Target, YvlB N-terminal domain-containing protein: MSNDTTLRILRMVSSGKITAEEAEKLLESIEGARPFAREITILVFDEGNKEKPNVRVNLPISLAKFAMNFVPSSVFSKQEIQAETILKALNEAQPGKVFEVKDNEGKRVEIYLH

Starting design, a 68-residue minibinder: SDSIEELKKEVEEALDDPEKLKEVLEKLSRRLNKMPGVEVEFDPDAIKTSRIILILIYALIAIAAASN

Computed backbone of the complex, before any changes:
């Protein structure tokens, strides 16, 4: 389905940016939608095309939905990040890579449901 | 009930001070990693303030407050 996403995950393992165990969980999310996803993983990468994430957060989707209610909407709009896109993905709970954006300071964010 | 605002204040005070931001994020990380199903890992030497990091920090503060 998302061959480009699979290659990026594999490259992160080969370059030592994530462990093979982390990659297995991410790859499972892009292979199947059986059952609905239960968890979200957020990876933040620094500017300069680094393949190692500076931040990794993993949490249950229900908790992520709760947290979305407390982020000021002005923070999303200043980054031109569509909070609606993220919230829709959380509600649909389809496994896979659901979001990618580069912010105004060059940070890159990737979000996976699994 | 006031822990969200206290954490927000610490973050706002740390915006221009990378060492303080690191301390705040370490504090949040320790609190969050005690919660079932939550894992937070960050590279303290690579953290710089950005809008994406702010969004994430606000979300993490809300989650930490839920553990109260």
């Amino acid at each position: 389905m998302s061959n480009d996403t699979t290659l990026r995950i594999l490259r992160m393992v080969s370059s030592g940016k994530i462990t093979a165990e982390e990659a297995e969980k991410l790859l499972e999310s892009i292979e199947g939608a059986r059952p609905f996803a239960r968890e979200i993983t957020i990876l933040v990468f620094d500017e300069g095309n680094k393949e190692k994430p500076n931040v990794r957060v993993n949490l249950p989707i229900s908790l992520a939905k709760f947290a979305m209610n407390f982020v000021p909407s002005s923070v999303f709009s200043k980054q031109e990040i569509q909070a609606e896109t993220i919230l829709k993905a959380l509600n649909e709970a389809q496994p896979g890579k659901v979001f990618e954006v580069k912010d105004n300071e060059g940070k890159r964010v990737e979000i996976y449901l699994h | 009930s006031d822990s969200i605002e206290e954490l927000k204040k610490e973050v706002e005070e740390a915006l221009d001070d990378p060492e303080k931001l690191k301390e705040v994020l370490e504090k949040l990380s320790r609190r969050l990693n005690k919660m079932p199903g939550v894992e937070v890992e960050f590279d303290p030497d690579a953290i710089k303030t950005s809008r994406i990091i702010l969004i994430l920090i606000y979300a993490l503060i809300a989650i930490a407050a839920a553990s109260n």

All structures and outcomes were computed rather than measured, with each design ranked by a score of its predicted interface.

## Step 1: I52S/A62K

Both replacements lay in binder helix 3, where Ile52 packed against target Val44, Asp103 and Val109, and Ala62 against target Ala67 and Phe70. The variant ranked far lower than its parent, the starting design, and could not be placed reliably on the target. Serine probably gave up nonpolar packing, while lysine brought a long, charged side chain to a hydrophobic patch.

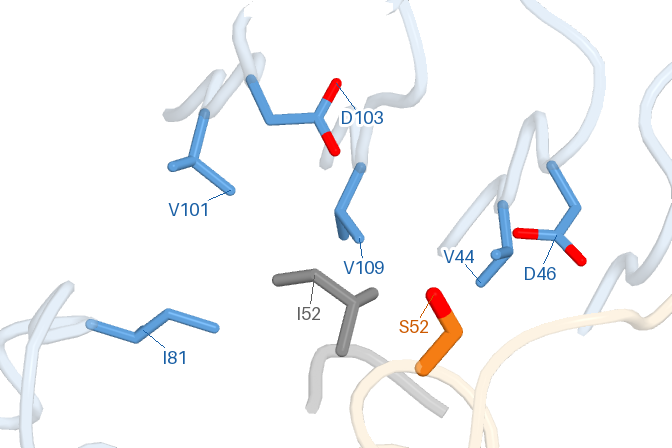
I52S near target Val44, Asp103 and Val109, with the old side chain gray, the new one orange and target residues blue. In every panel, a dashed line is a polar contact in that particular model; the text follows the consensus of the predictions, so the two can differ.

## Step 2: I55L/L56F/L60M

In helix 3, binder Ile55 contacted target Val75, Phe76, Gln79 and Ile81, Leu56 met target Val55 and Val57, and Leu60 met target Val57. The result was inferior by the score. Leu55 only grazed target Val75 and Gln79, and Met60 made no stable contact, although Phe56 kept the old partners and added target Val44. The lost packing probably outweighed that gain.

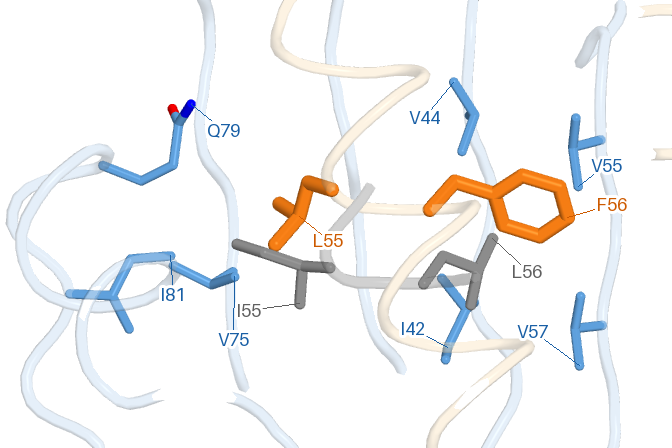
L56F and I55L with target Val44, Val55, Val57, Val75 and Gln79.

## Step 3: A46L/I52K/Y58F

Binder loop residue Ala46 rested on target Asn54. In helix 3, Ile52 touched target Val44, Asp103 and Val109, and Tyr58 touched target Val71, Pro72 and Val75. This combination ranked far lower, with no dependable binding geometry. As in step 1, a polar residue at position 52 may have suited the target's valines poorly, although neither step isolated it.

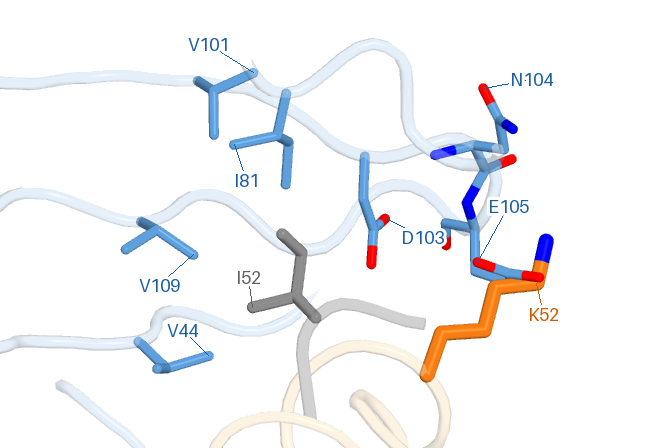
I52K overlaid on the parent's pose, near target Val44, Asp103 and Val109.

## Step 4: F42L/S50A/I57A

Binder loop residue Phe42 lay against target Val55. In helix 3, Ser50 touched target Lys107, while Ile57 had no consistent partner. The variant was superior by the score and became the parent.

Leu42 kept the contact with target Val55, and neither alanine engaged the target steadily. In the binder loop, Ile47 now met target Val55, and Thr49 and the Lys48 backbone hydrogen-bonded to target Asp46. Binder Asp43 lost its backbone hydrogen bond with target Asn54, and Ile52 its contact with target Val109. A better-seated loop may explain the gain, but no single replacement could be credited.

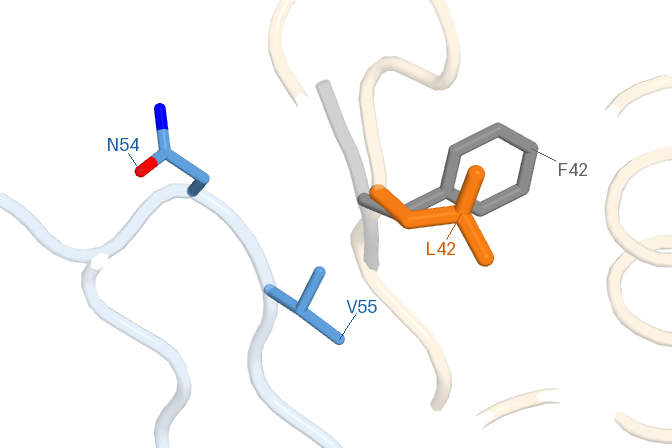
F42L beside target Asn54 and Val55.

## Step 5: I47M/A62I/N68Q

Binder Ile47 contacted target Val55, Ala62 sat against target Ala67 and Phe70, and the terminal Asn68 had no stable contact. The variant proved far inferior to the new parent by the score, and its placement was uncertain. A branched isoleucine may have been too large for the space Ala62 occupied.

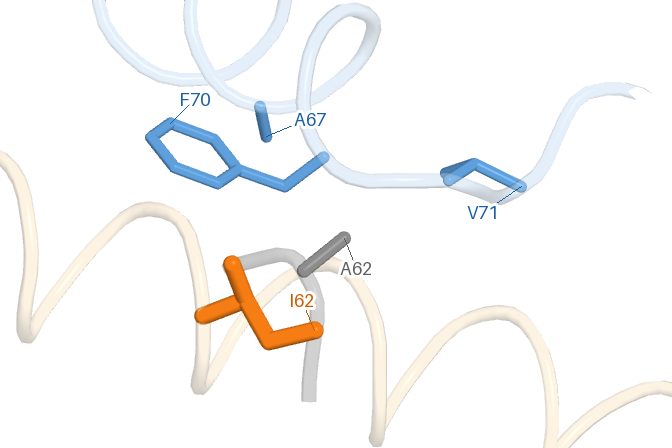
A62I overlaid on the parent's pose, near target Ala67, Phe70 and Val71.

## Step 6: E41D/K48Y/A62I

Glu41, in the binder's strand, met target Arg56 through packing, a backbone hydrogen bond and a salt bridge. The binder's Lys48 backbone bonded to target Asp46, and Ala62 touched target Ala67 and Phe70. The design ranked far lower and yielded no reliable complex. Crowding at position 62 was again plausible, and the shorter aspartate may have reached the arginine less well.

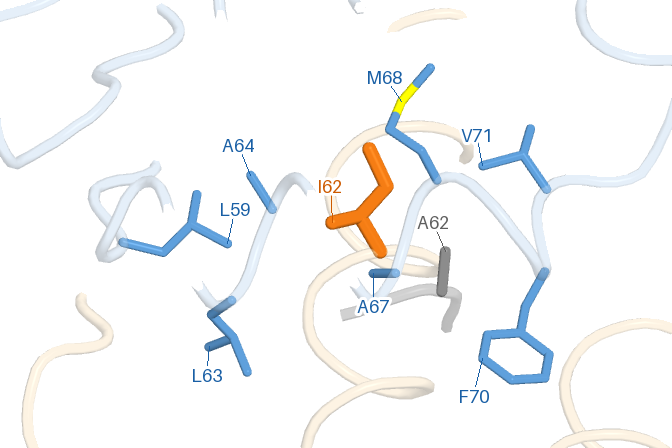
A62I among target Leu59, Leu63, Ala67, Phe70 and Val71.

## Step 7: E39S/N68Q

Binder strand residue Glu39 formed a salt bridge with target Arg56 and a backbone hydrogen bond with target Asn58, whereas Asn68 had no regular partner. By the score, the pair was far inferior. Ser39 kept the backbone bond but lost the salt bridge, and Gln68 gained no stable contact. Binder Arg51 also lost its bond to the target Gln79 backbone, and Leu60 its packing on target Val57. The missing charge pair was the likeliest cause, although E39S was not tested alone.

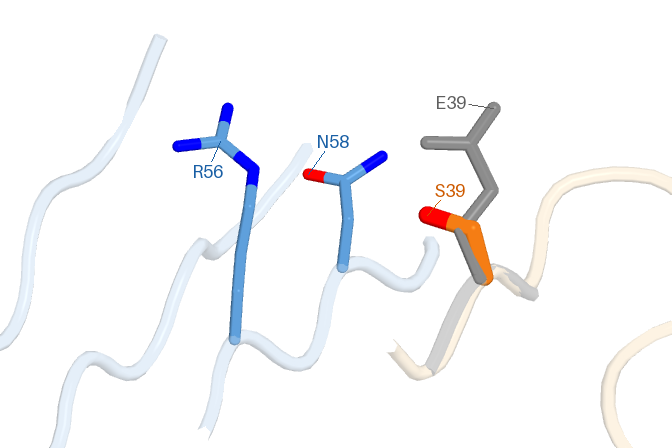
E39S beside target Arg56 and Asn58.

## Step 8: E39V/L56A/A65W

Binder Glu39 paired with target Arg56 and Asn58, while in helix 3 Leu56 touched target Val55 and Ala65 touched target Phe70. These replacements ranked far lower, leaving the binding mode unresolved. Valine could not form the salt bridge, alanine probably left a gap, and tryptophan may have crowded the target's phenylalanine.

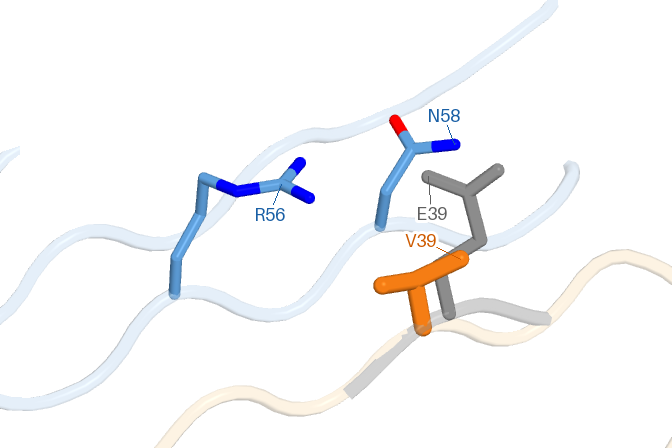
E39V with target Arg56 and Asn58.

## Step 9: E39P/A46L

In the parent, Glu39 bonded to target Arg56 and Asn58, and Ala46 leaned on target Asn54. The variant was far inferior by the score, and no trustworthy pose emerged. Proline lacks both a charge and a backbone amide hydrogen, so it may have disrupted strand pairing as well as the salt bridge. The contribution of Leu46 remained unclear.

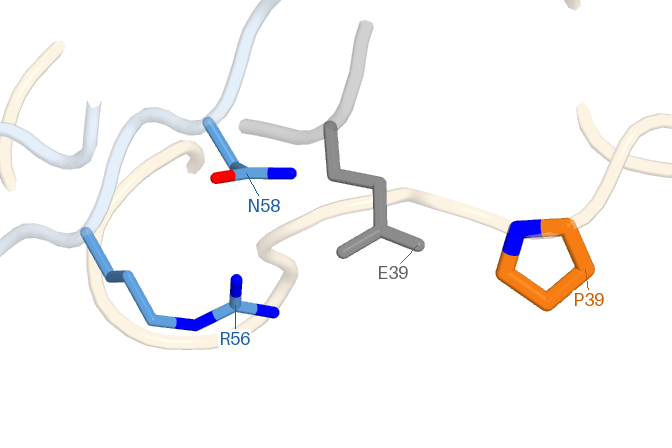
E39P overlaid on the parent's pose, beside target Arg56 and Asn58.

## Step 10: I47F/A65G

Binder Ile47 packed against target Val55, and Ala65 against target Phe70. Replacing both gave a far lower rank. Phe47 held no steady contact, and Gly65 only brushed target Phe70. Binder Arg51 lost its hydrogen bonds to target Gln79, although Asp43 packed against and regained its backbone bond with target Asn54, and Ile52 reached target Lys107. The aromatic ring may have unseated the loop, while glycine may have weakened the helix and its packing.

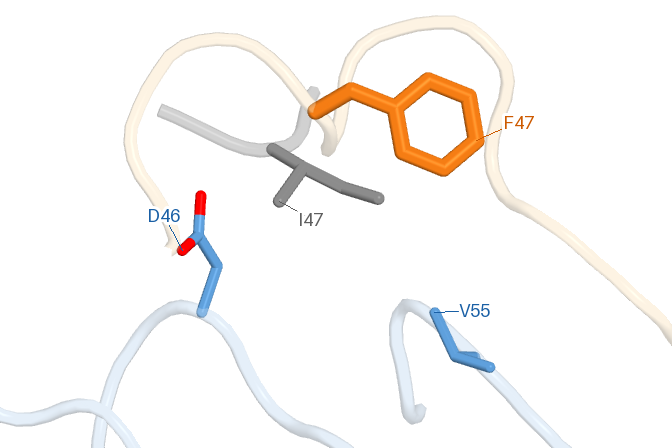
I47F near target Asp46 and Val55.

## Step 11: E41K/I55M/A66V

Binder Glu41 paired with target Arg56, Ile55 touched target Gln79, and Ala66, late in helix 3, nestled against target Phe66, Ala67 and Phe70. The variant ranked far lower, without a credible docked arrangement. Lysine would be expected to repel the arginine, and valine may have overfilled the site at position 66.

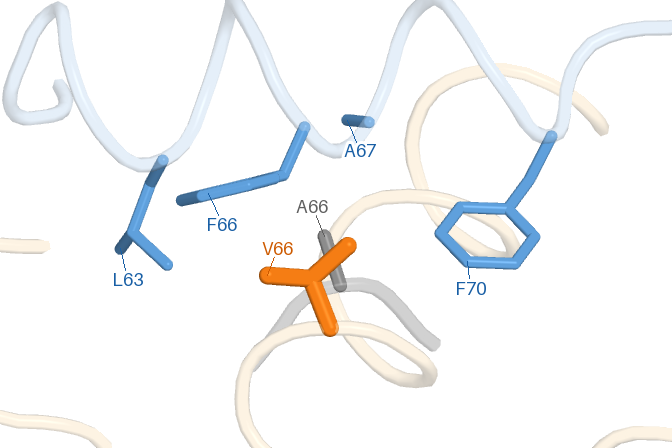
A66V among target Leu63, Phe66, Ala67 and Phe70.

## Step 12: V40Y/I55S

Val40 of the binder's strand lay against target Val57, and Ile55 against target Gln79. The score marked this design as far inferior, and its contacts could not be assigned with confidence. Tyrosine may have been too bulky beside the paired strands, and serine too small and polar to replace isoleucine.

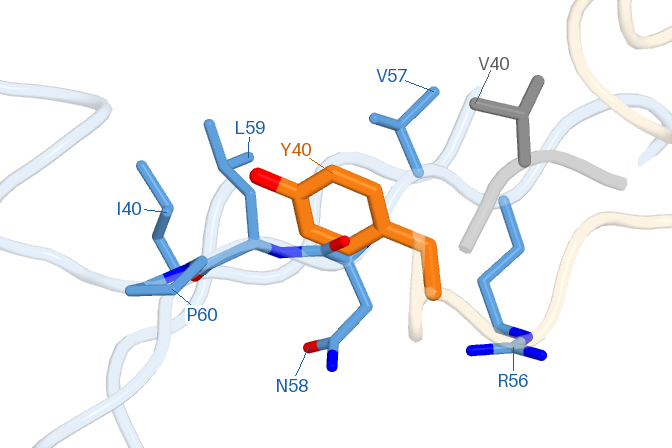
V40Y overlaid on the parent's pose, near target Val57, Asn58 and Leu59.

## Step 13: K48Y/A66F

The backbone of binder Lys48 bonded to target Asp46, and Ala66 contacted target Phe66, Ala67 and Phe70. A far lower rank followed, with no well-defined complex. Because Lys48 bonded through its backbone, excess bulk at position 66 was the simpler explanation, consistent with step 11, although tyrosine could also have disturbed the loop.

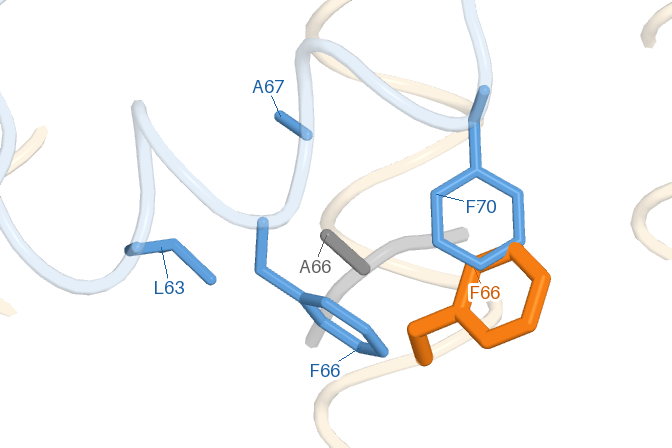
A66F overlaid on the parent's pose, near target Phe66, Ala67 and Phe70.

## Step 14: I47T/R51H

Binder Ile47 touched target Val55, and Arg51, early in helix 3, hydrogen-bonded to the backbone and side chain of target Gln79. This pair was far inferior by the score and could not be positioned reliably. Threonine offered less nonpolar surface, and histidine probably lacked the reach of arginine.

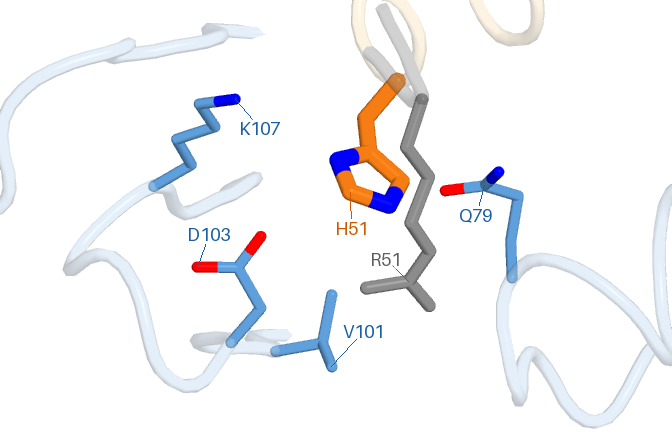
R51H with target Gln79, Val101, Asp103 and Lys107.

## Step 15: E26R/A64M

Neither Glu26, in binder helix 2, nor Ala64, in helix 3, touched the target consistently. The variant ranked higher and became the parent. Arg26 and Met64 also lacked stable target partners, so the contacts did not explain the improvement.

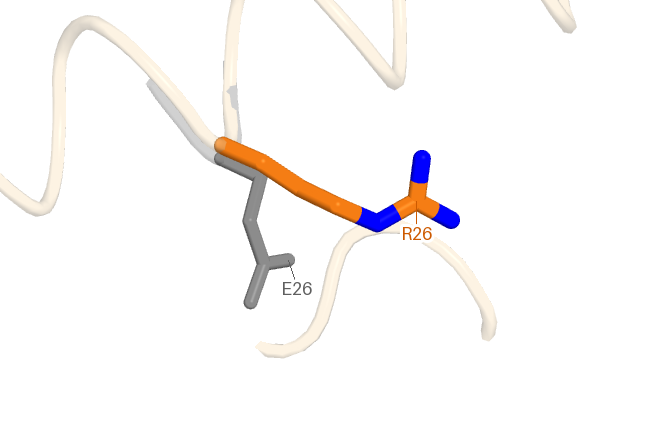
E26R, with no target residue close enough to be drawn.

## Step 16: L42R/A46S/I55S

Binder Leu42 packed against target Val55, Ala46 lightly touched target Asp46 and Asn54, and Ile55 met target Gln79 and Ile81. Relative to the new parent, the design ranked far lower, and its pose was uncertain. A charge beside the target's valine and reduced packing at binder position 55 were both plausible causes.

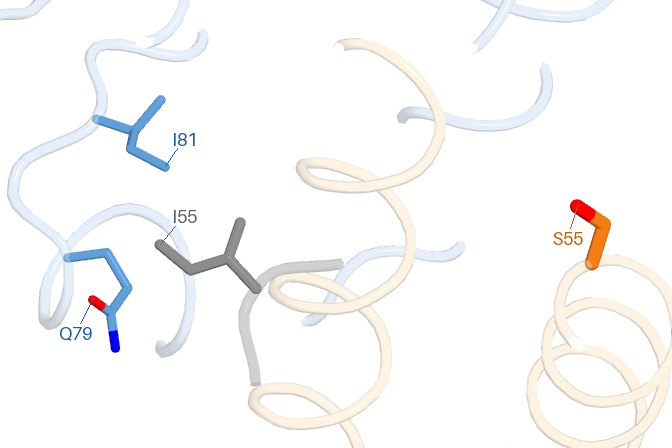
I55S overlaid on the parent's pose, beside target Gln79 and Ile81.

## Final design and predicted preferences

The best design came from step 15 and carried E26R/F42L/S50A/I57A/A64M. It ranked higher than the start, and its interface was predicted with confidence.

Final sequence: SDSIEELKKEVEEALDDPEKLKEVLRKLSRRLNKMPGVEVELDPDAIKTARIILILAYALIAIMAASN

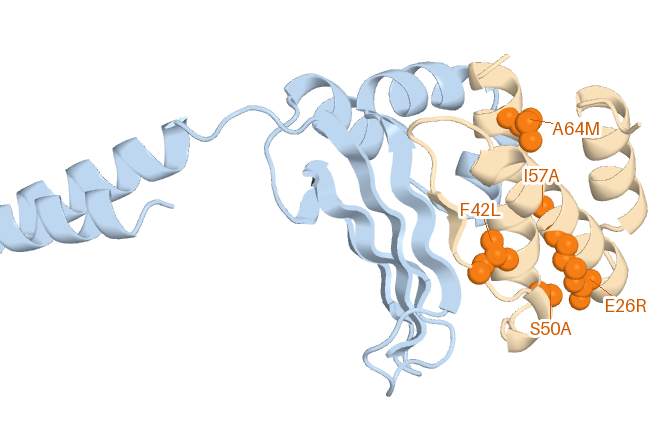
The final complex, with the target pale blue, the binder pale orange and side chains that differ from the start as orange spheres.

Replacements were always made in groups, so preferences at single positions remained inferences. The predictions favored a binder strand paired with the target backbone at Arg56 and Asn58, with acidic Glu39 and Glu41 engaging that arginine and a compact Val40 against target Val57. In the following loop, they favored aliphatic Leu42 and Ile47 on target Val55, with hydrogen bonds from the Lys48 backbone to target Asp46 and from Thr49 to target Asp46 and Lys107.

Along binder helix 3, they favored a long hydrogen-bond donor, Arg51, at target Gln79, followed by hydrophobic packing: Ile52 on target Val44, Ile55 on target Gln79 and Ile81, Leu56 on target Val55, Tyr58 on target Val75 and Ile63 on target Leu59. Alanines at binder positions 62, 65 and 66 suited the target helix around Phe70.

The binder changes to avoid, according to the predictions, were losing either strand glutamate, placing polar or charged residues at 42, 47, 52 or 55, shortening Arg51, putting an aromatic ring at 40 or 47, using glycine at 65, and enlarging the alanines at 62, 65 or 66.